The target is the phosphopantetheine-binding protein from Acetobacter senegalensis.

Target sequence: REIVEARTPAEAALLAVWREVLGHDTIGVTDNFFEVGGDSLSALRVLALSRQLHISVQIESVLKGIPIGDAIQEQCQADSTGLVNSVAEFTSIFTDMDASKDSK

Starting minibinder sequence: SNEEELSEAEINAKIDKEVEKIKEGAKEYKEIVAAESEDLSEEEIKNEALARASKILKFIVKELGASPEKGKEAFERLVKFVMS

Predicted structure:
Amino acid sequence: REIVEARTPAEAALLAVWREVLGHDTIGVTDNFFEVGGDSLSALRVLALSRQLHISVQIESVLKGIPIGDAIQEQCQADSTGLVNSVAEFTSIFTDMDASKDSK
Amino acid sequence: SNEEELSEAEINAKIDKEVEKIKEGAKEYKEIVAAESEDLSEEEIKNEALARASKILKFIVKELGASPEKGKEAFERLVKFVMS
Repeated sequence: REIVEARTPAEAALLAVWREVLGHDTIGVTDNFFEVGGDSLSALRVLALSRQLHISVQIESVLKGIPIGDAIQEQCQADSTGLVNSVAEFTSIFTDMDASKDSK
Repeated sequence: SNEEELSEAEINAKIDKEVEKIKEGAKEYKEIVAAESEDLSEEEIKNEALARASKILKFIVKELGASPEKGKEAFERLVKFVMS
């Protein structure tokens, strides 16, 4: 397949993060994270490194295999709200356990 | 309609493998956040790491089609690790 290079500084930044975390350069902005060697550990490394570099990343986009080019477009103005949404979704699955833990 | 080809035992084994990867990643995430942000309490750092790690676990449990019970068991292991 052809490697599609970054078109914007935001795409270039996130692409560099993926390449650094996954340890190879055969990655373009249209690739699926898991198809180019991503897994659960590397996804967390992407989140950690992106946070360190102040690059906004929605974890849902990485997990769903949404290409960098599409994920950047969706991430506009989704800074801290992405984290809040994750907590709410998380709570909905384990409300029983969280409520018990909080009460104890 | 042909996406559920793995047995329950195979699904559970994949979940267990991914849980160990997620635990390692969550530990690394906490270390990076702690080094970068001295304003966050230990509890805040643990909560952020747990939120990130648990979303990944939820996605994998859903993607593999694991039982709700296996998902809850895996999640409880993750919480104990991250919050300890």

All structures and binding effects here are computed, not measured.

The first mutant of the binder is I32V/L50R/F75L/E76N. I32 rests on target A48 and F75 on target F90, while L50 and E76 have no regular partner. This variant is predicted to bind far less strongly than the starting design, which remains the current lead. It has no reliable docked position, so new contacts can't be read. Shrinking two hydrophobic contact residues could explain the drop.

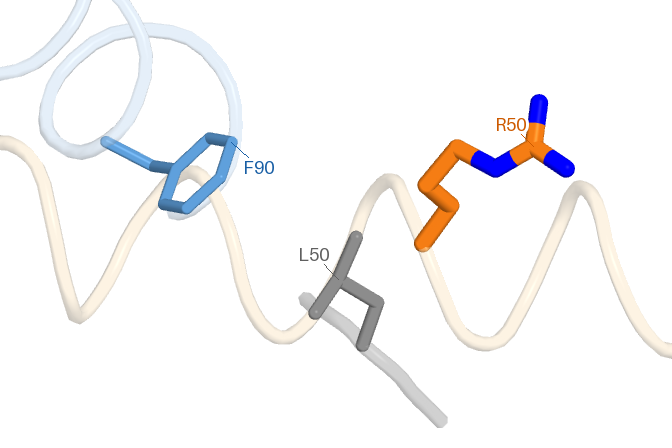
L50R near target F90, overlaid on the lead's pose, with the old side chain gray, the new one orange and the target blue. Only one of the repeated predictions is pictured each time, with dashes for its possible hydrogen bonds; the discussion ignores those that don't recur across predictions.

G25A/A26E/E28D/K55A changes G25, which grazes target L41 and L44, and A26, which grazes target L44. E28 forms a salt bridge with target R45, while K55 meets target I59 and pairs with target E60. The substitutions sharply reduce predicted affinity, and no clear binding mode emerges. Extra bulk and charge beside the target's leucines may be responsible, though the mutations can't be separated.

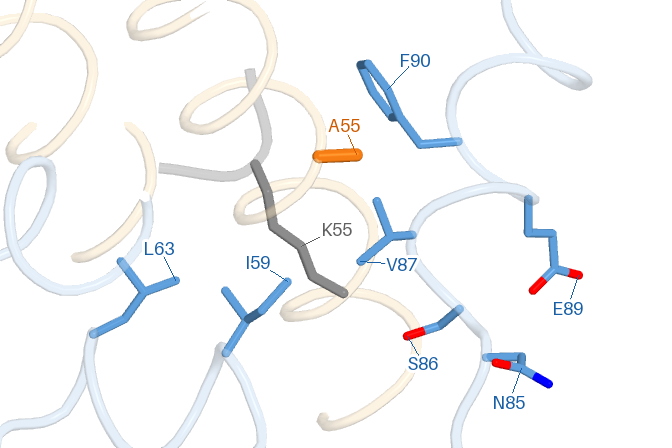
K55A with nearby target residues, including I59, L63 and F90.

In E18K/E24R/R52K, the original residues hydrogen-bond to target S40, lie against target L41 and lean on target L47, respectively. With these applied, binding is expected to be greatly reduced. The placement is uncertain, but turning two helix 1 acids into bases plausibly suits a surface bearing target R45 poorly.

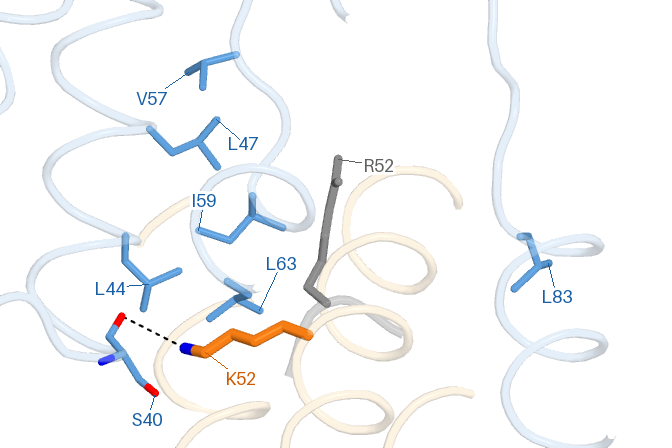
R52K among target residues including L44, L47 and I59.

Next is E18Q/E48N/K55R/E76I. E18 bonds to target S40, E48 pairs with target R51, and K55 touches target I59 and E60, while E76 has no lasting contact. As a result of these mutations, much of the computed affinity is lost, along with any well-defined complex. One suspect is E48N, since a short, neutral asparagine cannot keep the salt bridge.

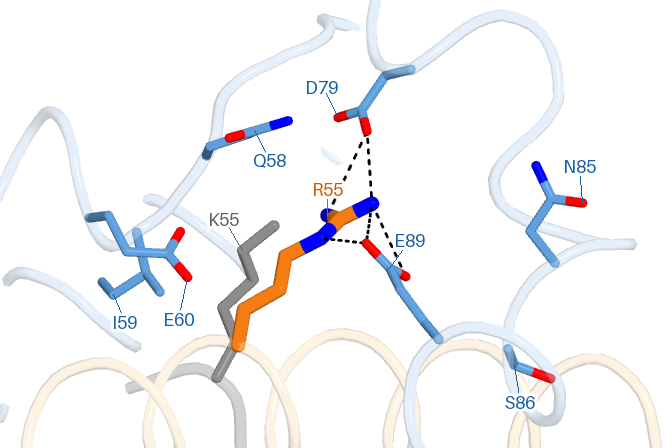
K55R beside target Q58, I59 and E60.

K21E/A26W/E36D/E76K alters the salt bridges from K21 to target D39 and from E36 to target R51. E36 also touches target Q52, A26 brushes target L44, and E76 is unengaged. The variant is predicted to bind much more weakly and docks nowhere convincingly. Glutamate may repel target D39, and tryptophan may not fit where alanine does.

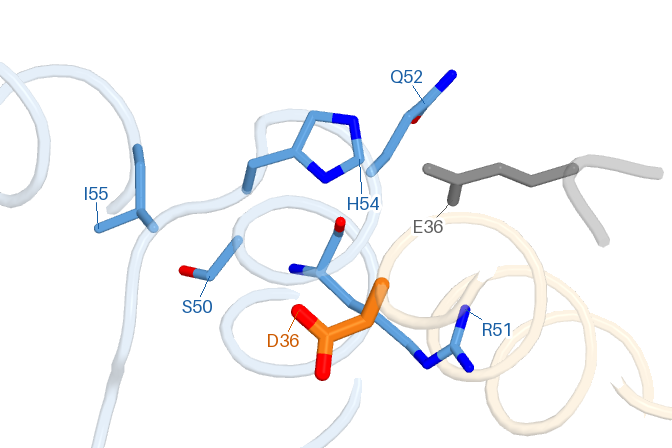
E36D overlaid on the lead's pose, near target R51, Q52 and H54.

E48I/A53I/I56V lies entirely in helix 2. E48 pairs with target R51, A53 skims target L44, and I56 sits among target S40, A43, L44, I59 and L63. These substitutions cut modelled affinity severely. Without a trustworthy complex, my guess is the missing E48 charge or a branched side chain crowding position 53.

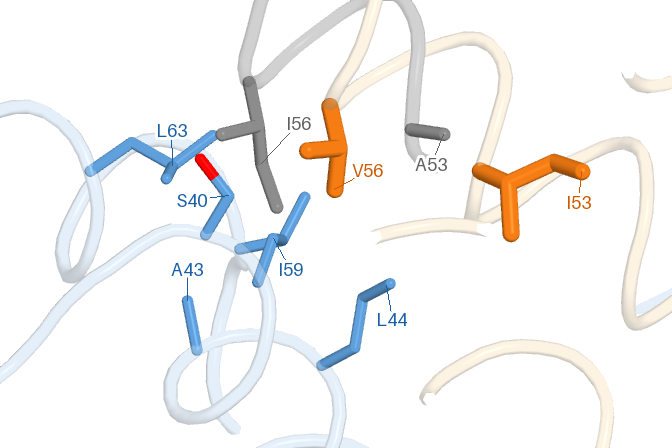
I56V and A53I with target S40, A43, L44, I59 and L63.

E28A/I32F/F59H replaces the partners of target R45, target A48, and target L63 and K64, in that order. With it applied, predicted binding is reduced. F32 spreads over target A48, L49 and Q52, and H59 touches target L63 and hydrogen-bonds to its backbone. However, A28 holds nothing, position 59 lets go of target K64, and binder S54 leaves target F90. The new contacts apparently don't repay those losses.

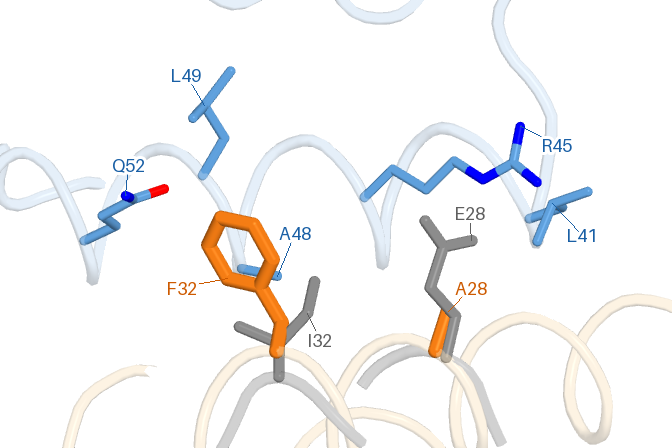
I32F and E28A alongside target R45, A48, L49 and Q52.

In I22P/E36K/E76Q, I22 starts against target S40, E36 against target R51 and Q52, and E76 without a partner. Computed affinity is largely lost as a result, and the binder's position is unresolved. Proline lacks the backbone NH that a helix needs, so it may distort helix 1. Lysine could also repel target R51.

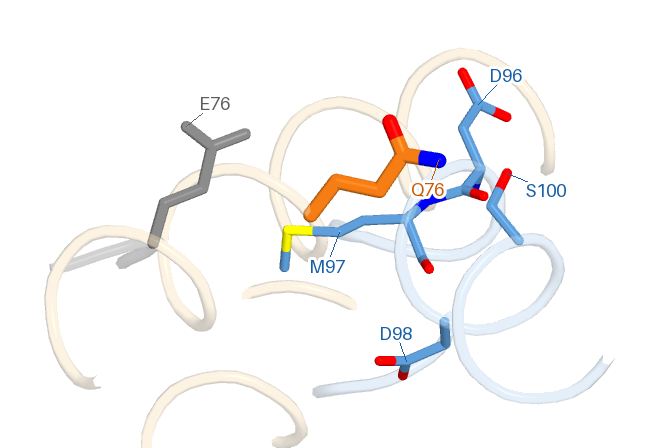
E76Q overlaid on the lead's pose, near target D96, M97 and D98.

Y29F/V33T changes Y29, which covers target L47 and A48, and V33, which rests on target R51. This variant is expected to bind far less strongly. No dependable structure shows why such modest changes cost so much. The tyrosine hydroxyl may matter, or polar threonine may pack less well than valine.

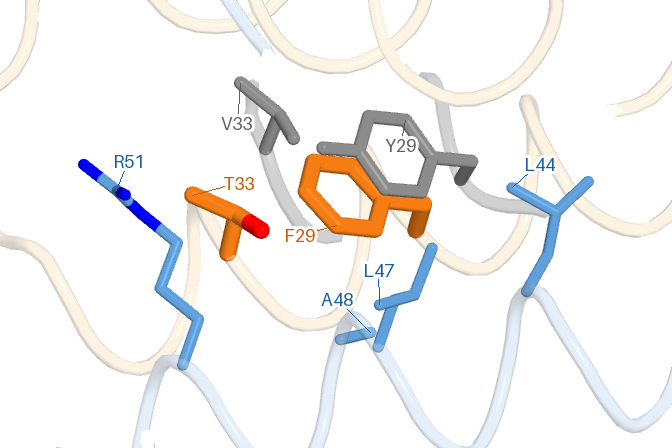
Y29F and V33T facing target L44, L47, A48 and R51.

E24Q/E36S neutralizes two acids: E24 lies on target L41, and E36 bridges to target R51 while touching target Q52. The substitutions enhance predicted affinity, and this mutant becomes the current lead. Q24 keeps target L41 and S36 keeps target Q52, so the E36 salt bridge is dispensable here, perhaps because binder E48 already pairs with that arginine. A neutral amide may also suit the leucine better, but neither mutation is tested alone.

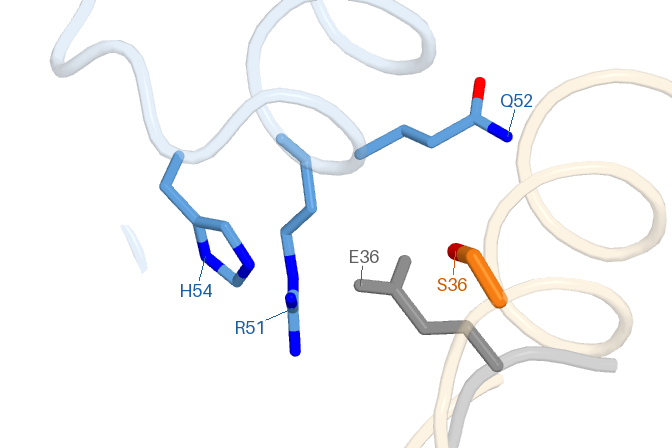
E36S next to target R51, Q52 and H54.

On that background comes G25I/S54T/K58D. G25 lightly touches target L41 and L44, S54 meets target F90, and K58 lies along target F90 and I93. With these applied, modelled binding is drastically reduced, with no settled orientation. Isoleucine probably obstructs the close approach that glycine allows, and aspartate lacks lysine's long aliphatic stem for packing.

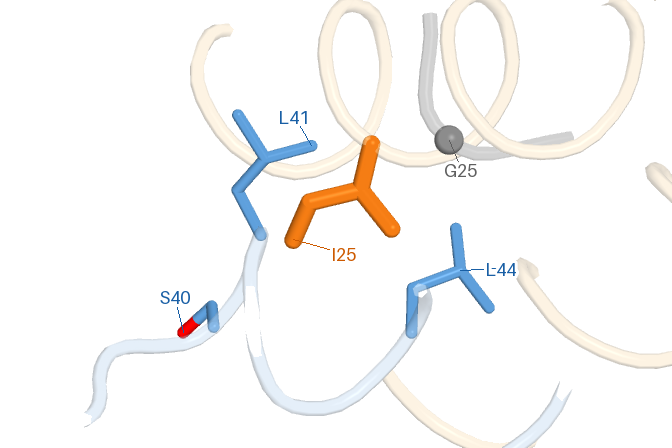
G25I opposite target S40, L41 and L44.

E48Q/G71M changes the salt-bridge partner of target R51 and a helix 3 glycine at the edge of target F94. As a result, a great deal of predicted affinity is lost, and the docking is ambiguous. With E36 already replaced, glutamine would leave target R51 without an acidic partner, although methionine's bulk could also be to blame.

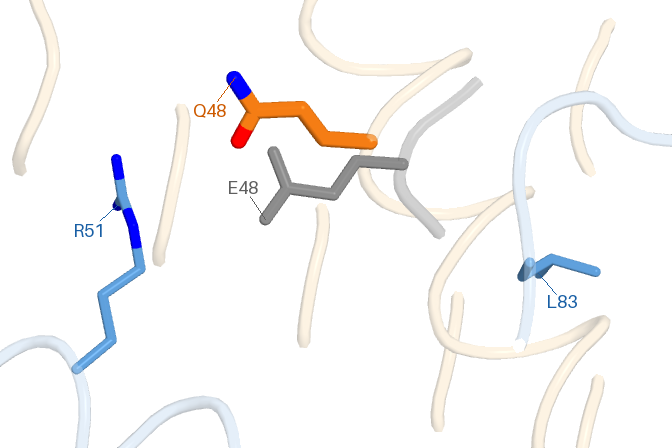
E48Q with target R51 and L83.

S37D/K72R involves loop residue S37, which has no consistent contact, and K72, which just reaches target F94. The variant is predicted to bind much less strongly. R72 lies against target F94 and forms a salt bridge with target D98, D37 grazes target R51, and the whole binder shifts. The new bridge may come at the expense of the overall fit.

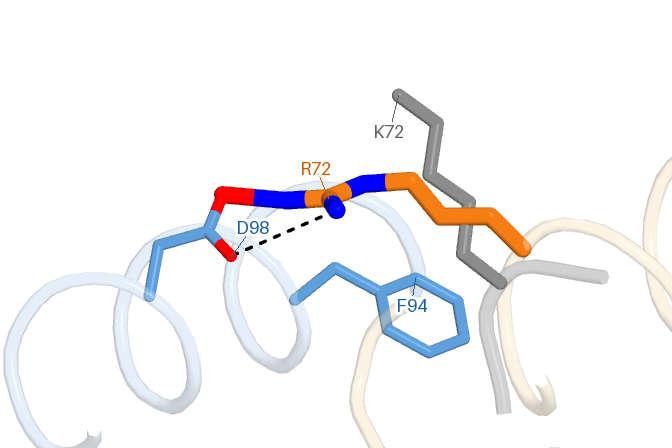
K72R beside target F94 and D98.

In I32Q/F59W/K72T, I32 starts on target A48 and Q52, F59 on target L63, and K72 at the fringe of target F94. These substitutions strongly reduce computed affinity and leave no credible complex. Glutamine gives up hydrophobic surface, and tryptophan may be too large for the spot by target L63.

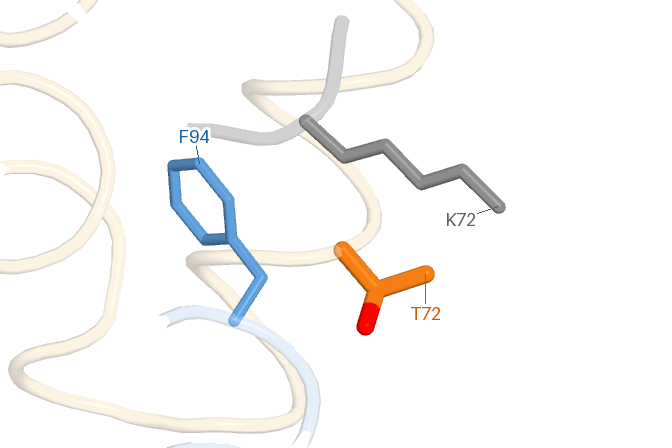
K72T overlaid on the lead's pose, near target F94.

S36G/A51E/I56A/P68R spans all three helices. S36 touches target Q52, A51 touches target S86, and I56 contacts target S40, L44, I59 and L63, while P68 has no stable partner. With these applied, binding is predicted to be enhanced, so all four carry forward into the current lead.

The contacts don't readily explain this. G36 only brushes target Q52, A56 target I59 and L63, and R68 target M97 and D98, while E51 has no regular contact. Binder I32 gains target L49, but K55 loses its bridge to target E60. Possibly the smaller side chains let the helices settle differently.

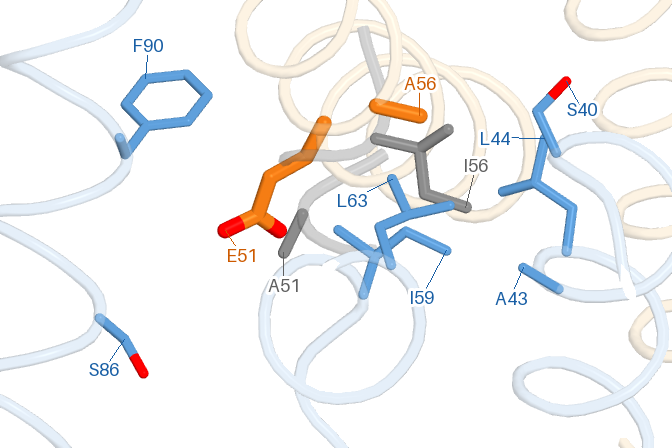
I56A and A51E with target residues including L44, I59, L63 and S86.

Next is S37D/F59Y/F75Y. In the current lead, S37 hydrogen-bonds to target R51, F59 covers target L63 and K64, and F75 skims target F94. Much of the expected affinity is lost as a result, and the bound arrangement is unclear. Hydroxyls can be costly to bury against nonpolar side chains, and S37D, now in two unfavorable mutants, is also suspect.

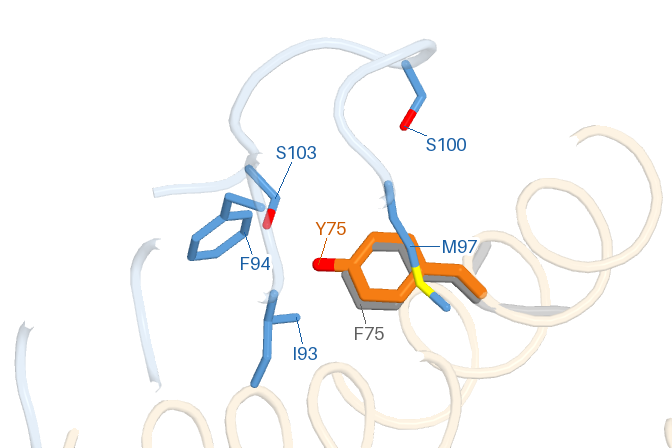
F75Y overlaid on the lead's pose, near target I93, F94 and M97.

E28Q/A53Q/V61A changes E28, paired with target R45, A53, in slight contact with target L44, and V61, which has no persistent contact. This variant is modelled to bind far more weakly and can't be placed reliably. Losing the E28 charge and enlarging position 53 both echo earlier losses, and V61A might loosen the binder's own core.

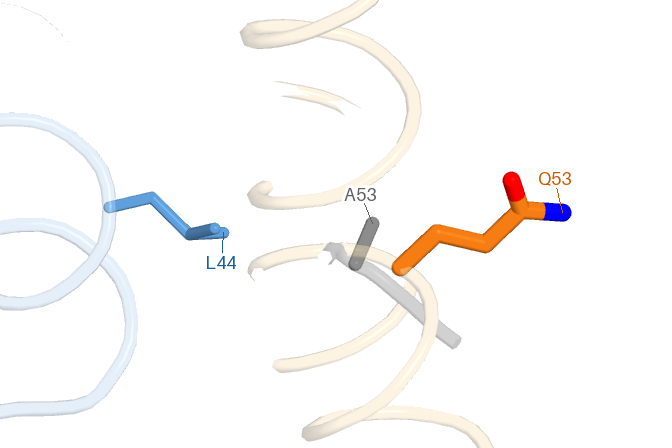
A53Q overlaid on the lead's pose, beside target L44.

In I32L/R52Q/K55R, I32 starts on target A48, L49 and Q52, with a backbone hydrogen bond to that glutamine. R52 leans on target L47, and K55 on target I59 and E60. The substitutions greatly enhance predicted affinity, making this the current lead. L32 keeps target A48 and L49, binder Q52 keeps target L47, and R55 restores the salt bridge to target E60. Binder I22 also picks up target L44.

Arginine's reach and broad charged group plausibly help at position 55, but the gain belongs to the trio. K55R also appears in the much poorer E18Q/E48N/K55R/E76I mutant, so its context matters.

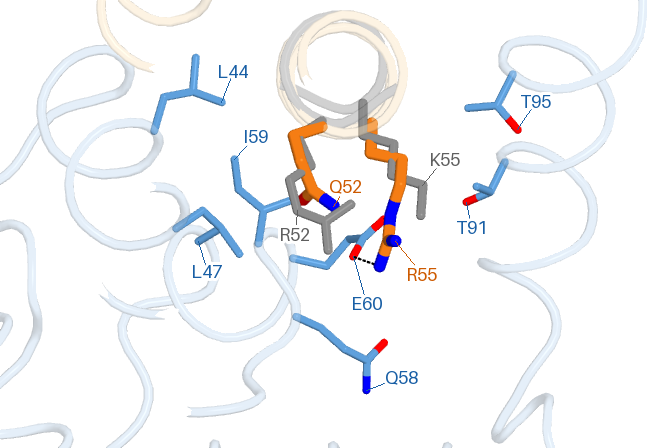
K55R and R52Q with target residues including L44, L47, I59 and E60.

That mutant is the best design overall. It carries E24Q/I32L/S36G/A51E/R52Q/K55R/I56A/P68R, with position 36 having begun as glutamate, and is predicted to bind far more strongly than the start, through a confidently modelled interface.

Final sequence: SNEEELSEAEINAKIDKEVEKIKQGAKEYKELVAAGSEDLSEEEIKNEALEQASRALKFIVKELGASREKGKEAFERLVKFVMS

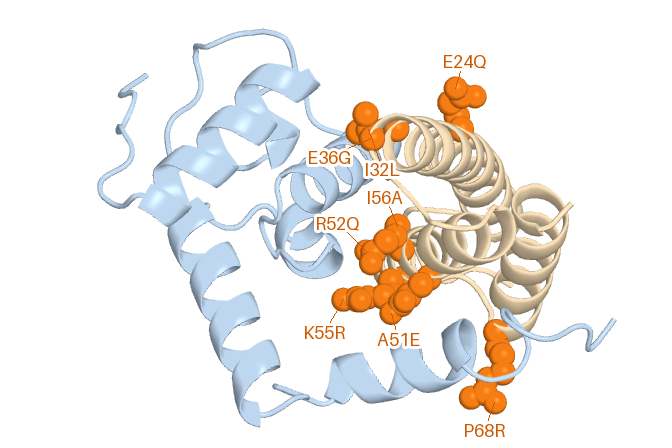
The whole final complex, with the target pale blue, the binder pale orange and side chains that differ from the start as orange spheres.

For this target, the predictions favor hydrophobic packing flanked by matched charges. On binder helix 1, I22, Q24, Y29 and L32 cover target L44, L41, L47/A48 and A48/L49, respectively, and V33 supports target R51. Phenylalanine is favored at binder 59, against target L63 and K64, and at 75, against target F94, while the long side chain of K58 lies on target F90 and F94. The favored charges are binder K21 for target D39, E28 for target R45, E48 for target R51 and R55 for target E60. Binder E18 adds a hydrogen bond to target S40, and G36 and S37 bond to target Q52.

The predictions also favor small residues at binder 25, 26, 36, 53 and 56, and accommodate neutral glutamine at 24 and 52. They argue against bulk at 25, 26 or 53 beside target L44, removing the acids at 28 or 48, other aromatics at 59, aspartate at 37 and proline within helix 1. Since every mutant combines several changes, each of these single-position preferences is an inference.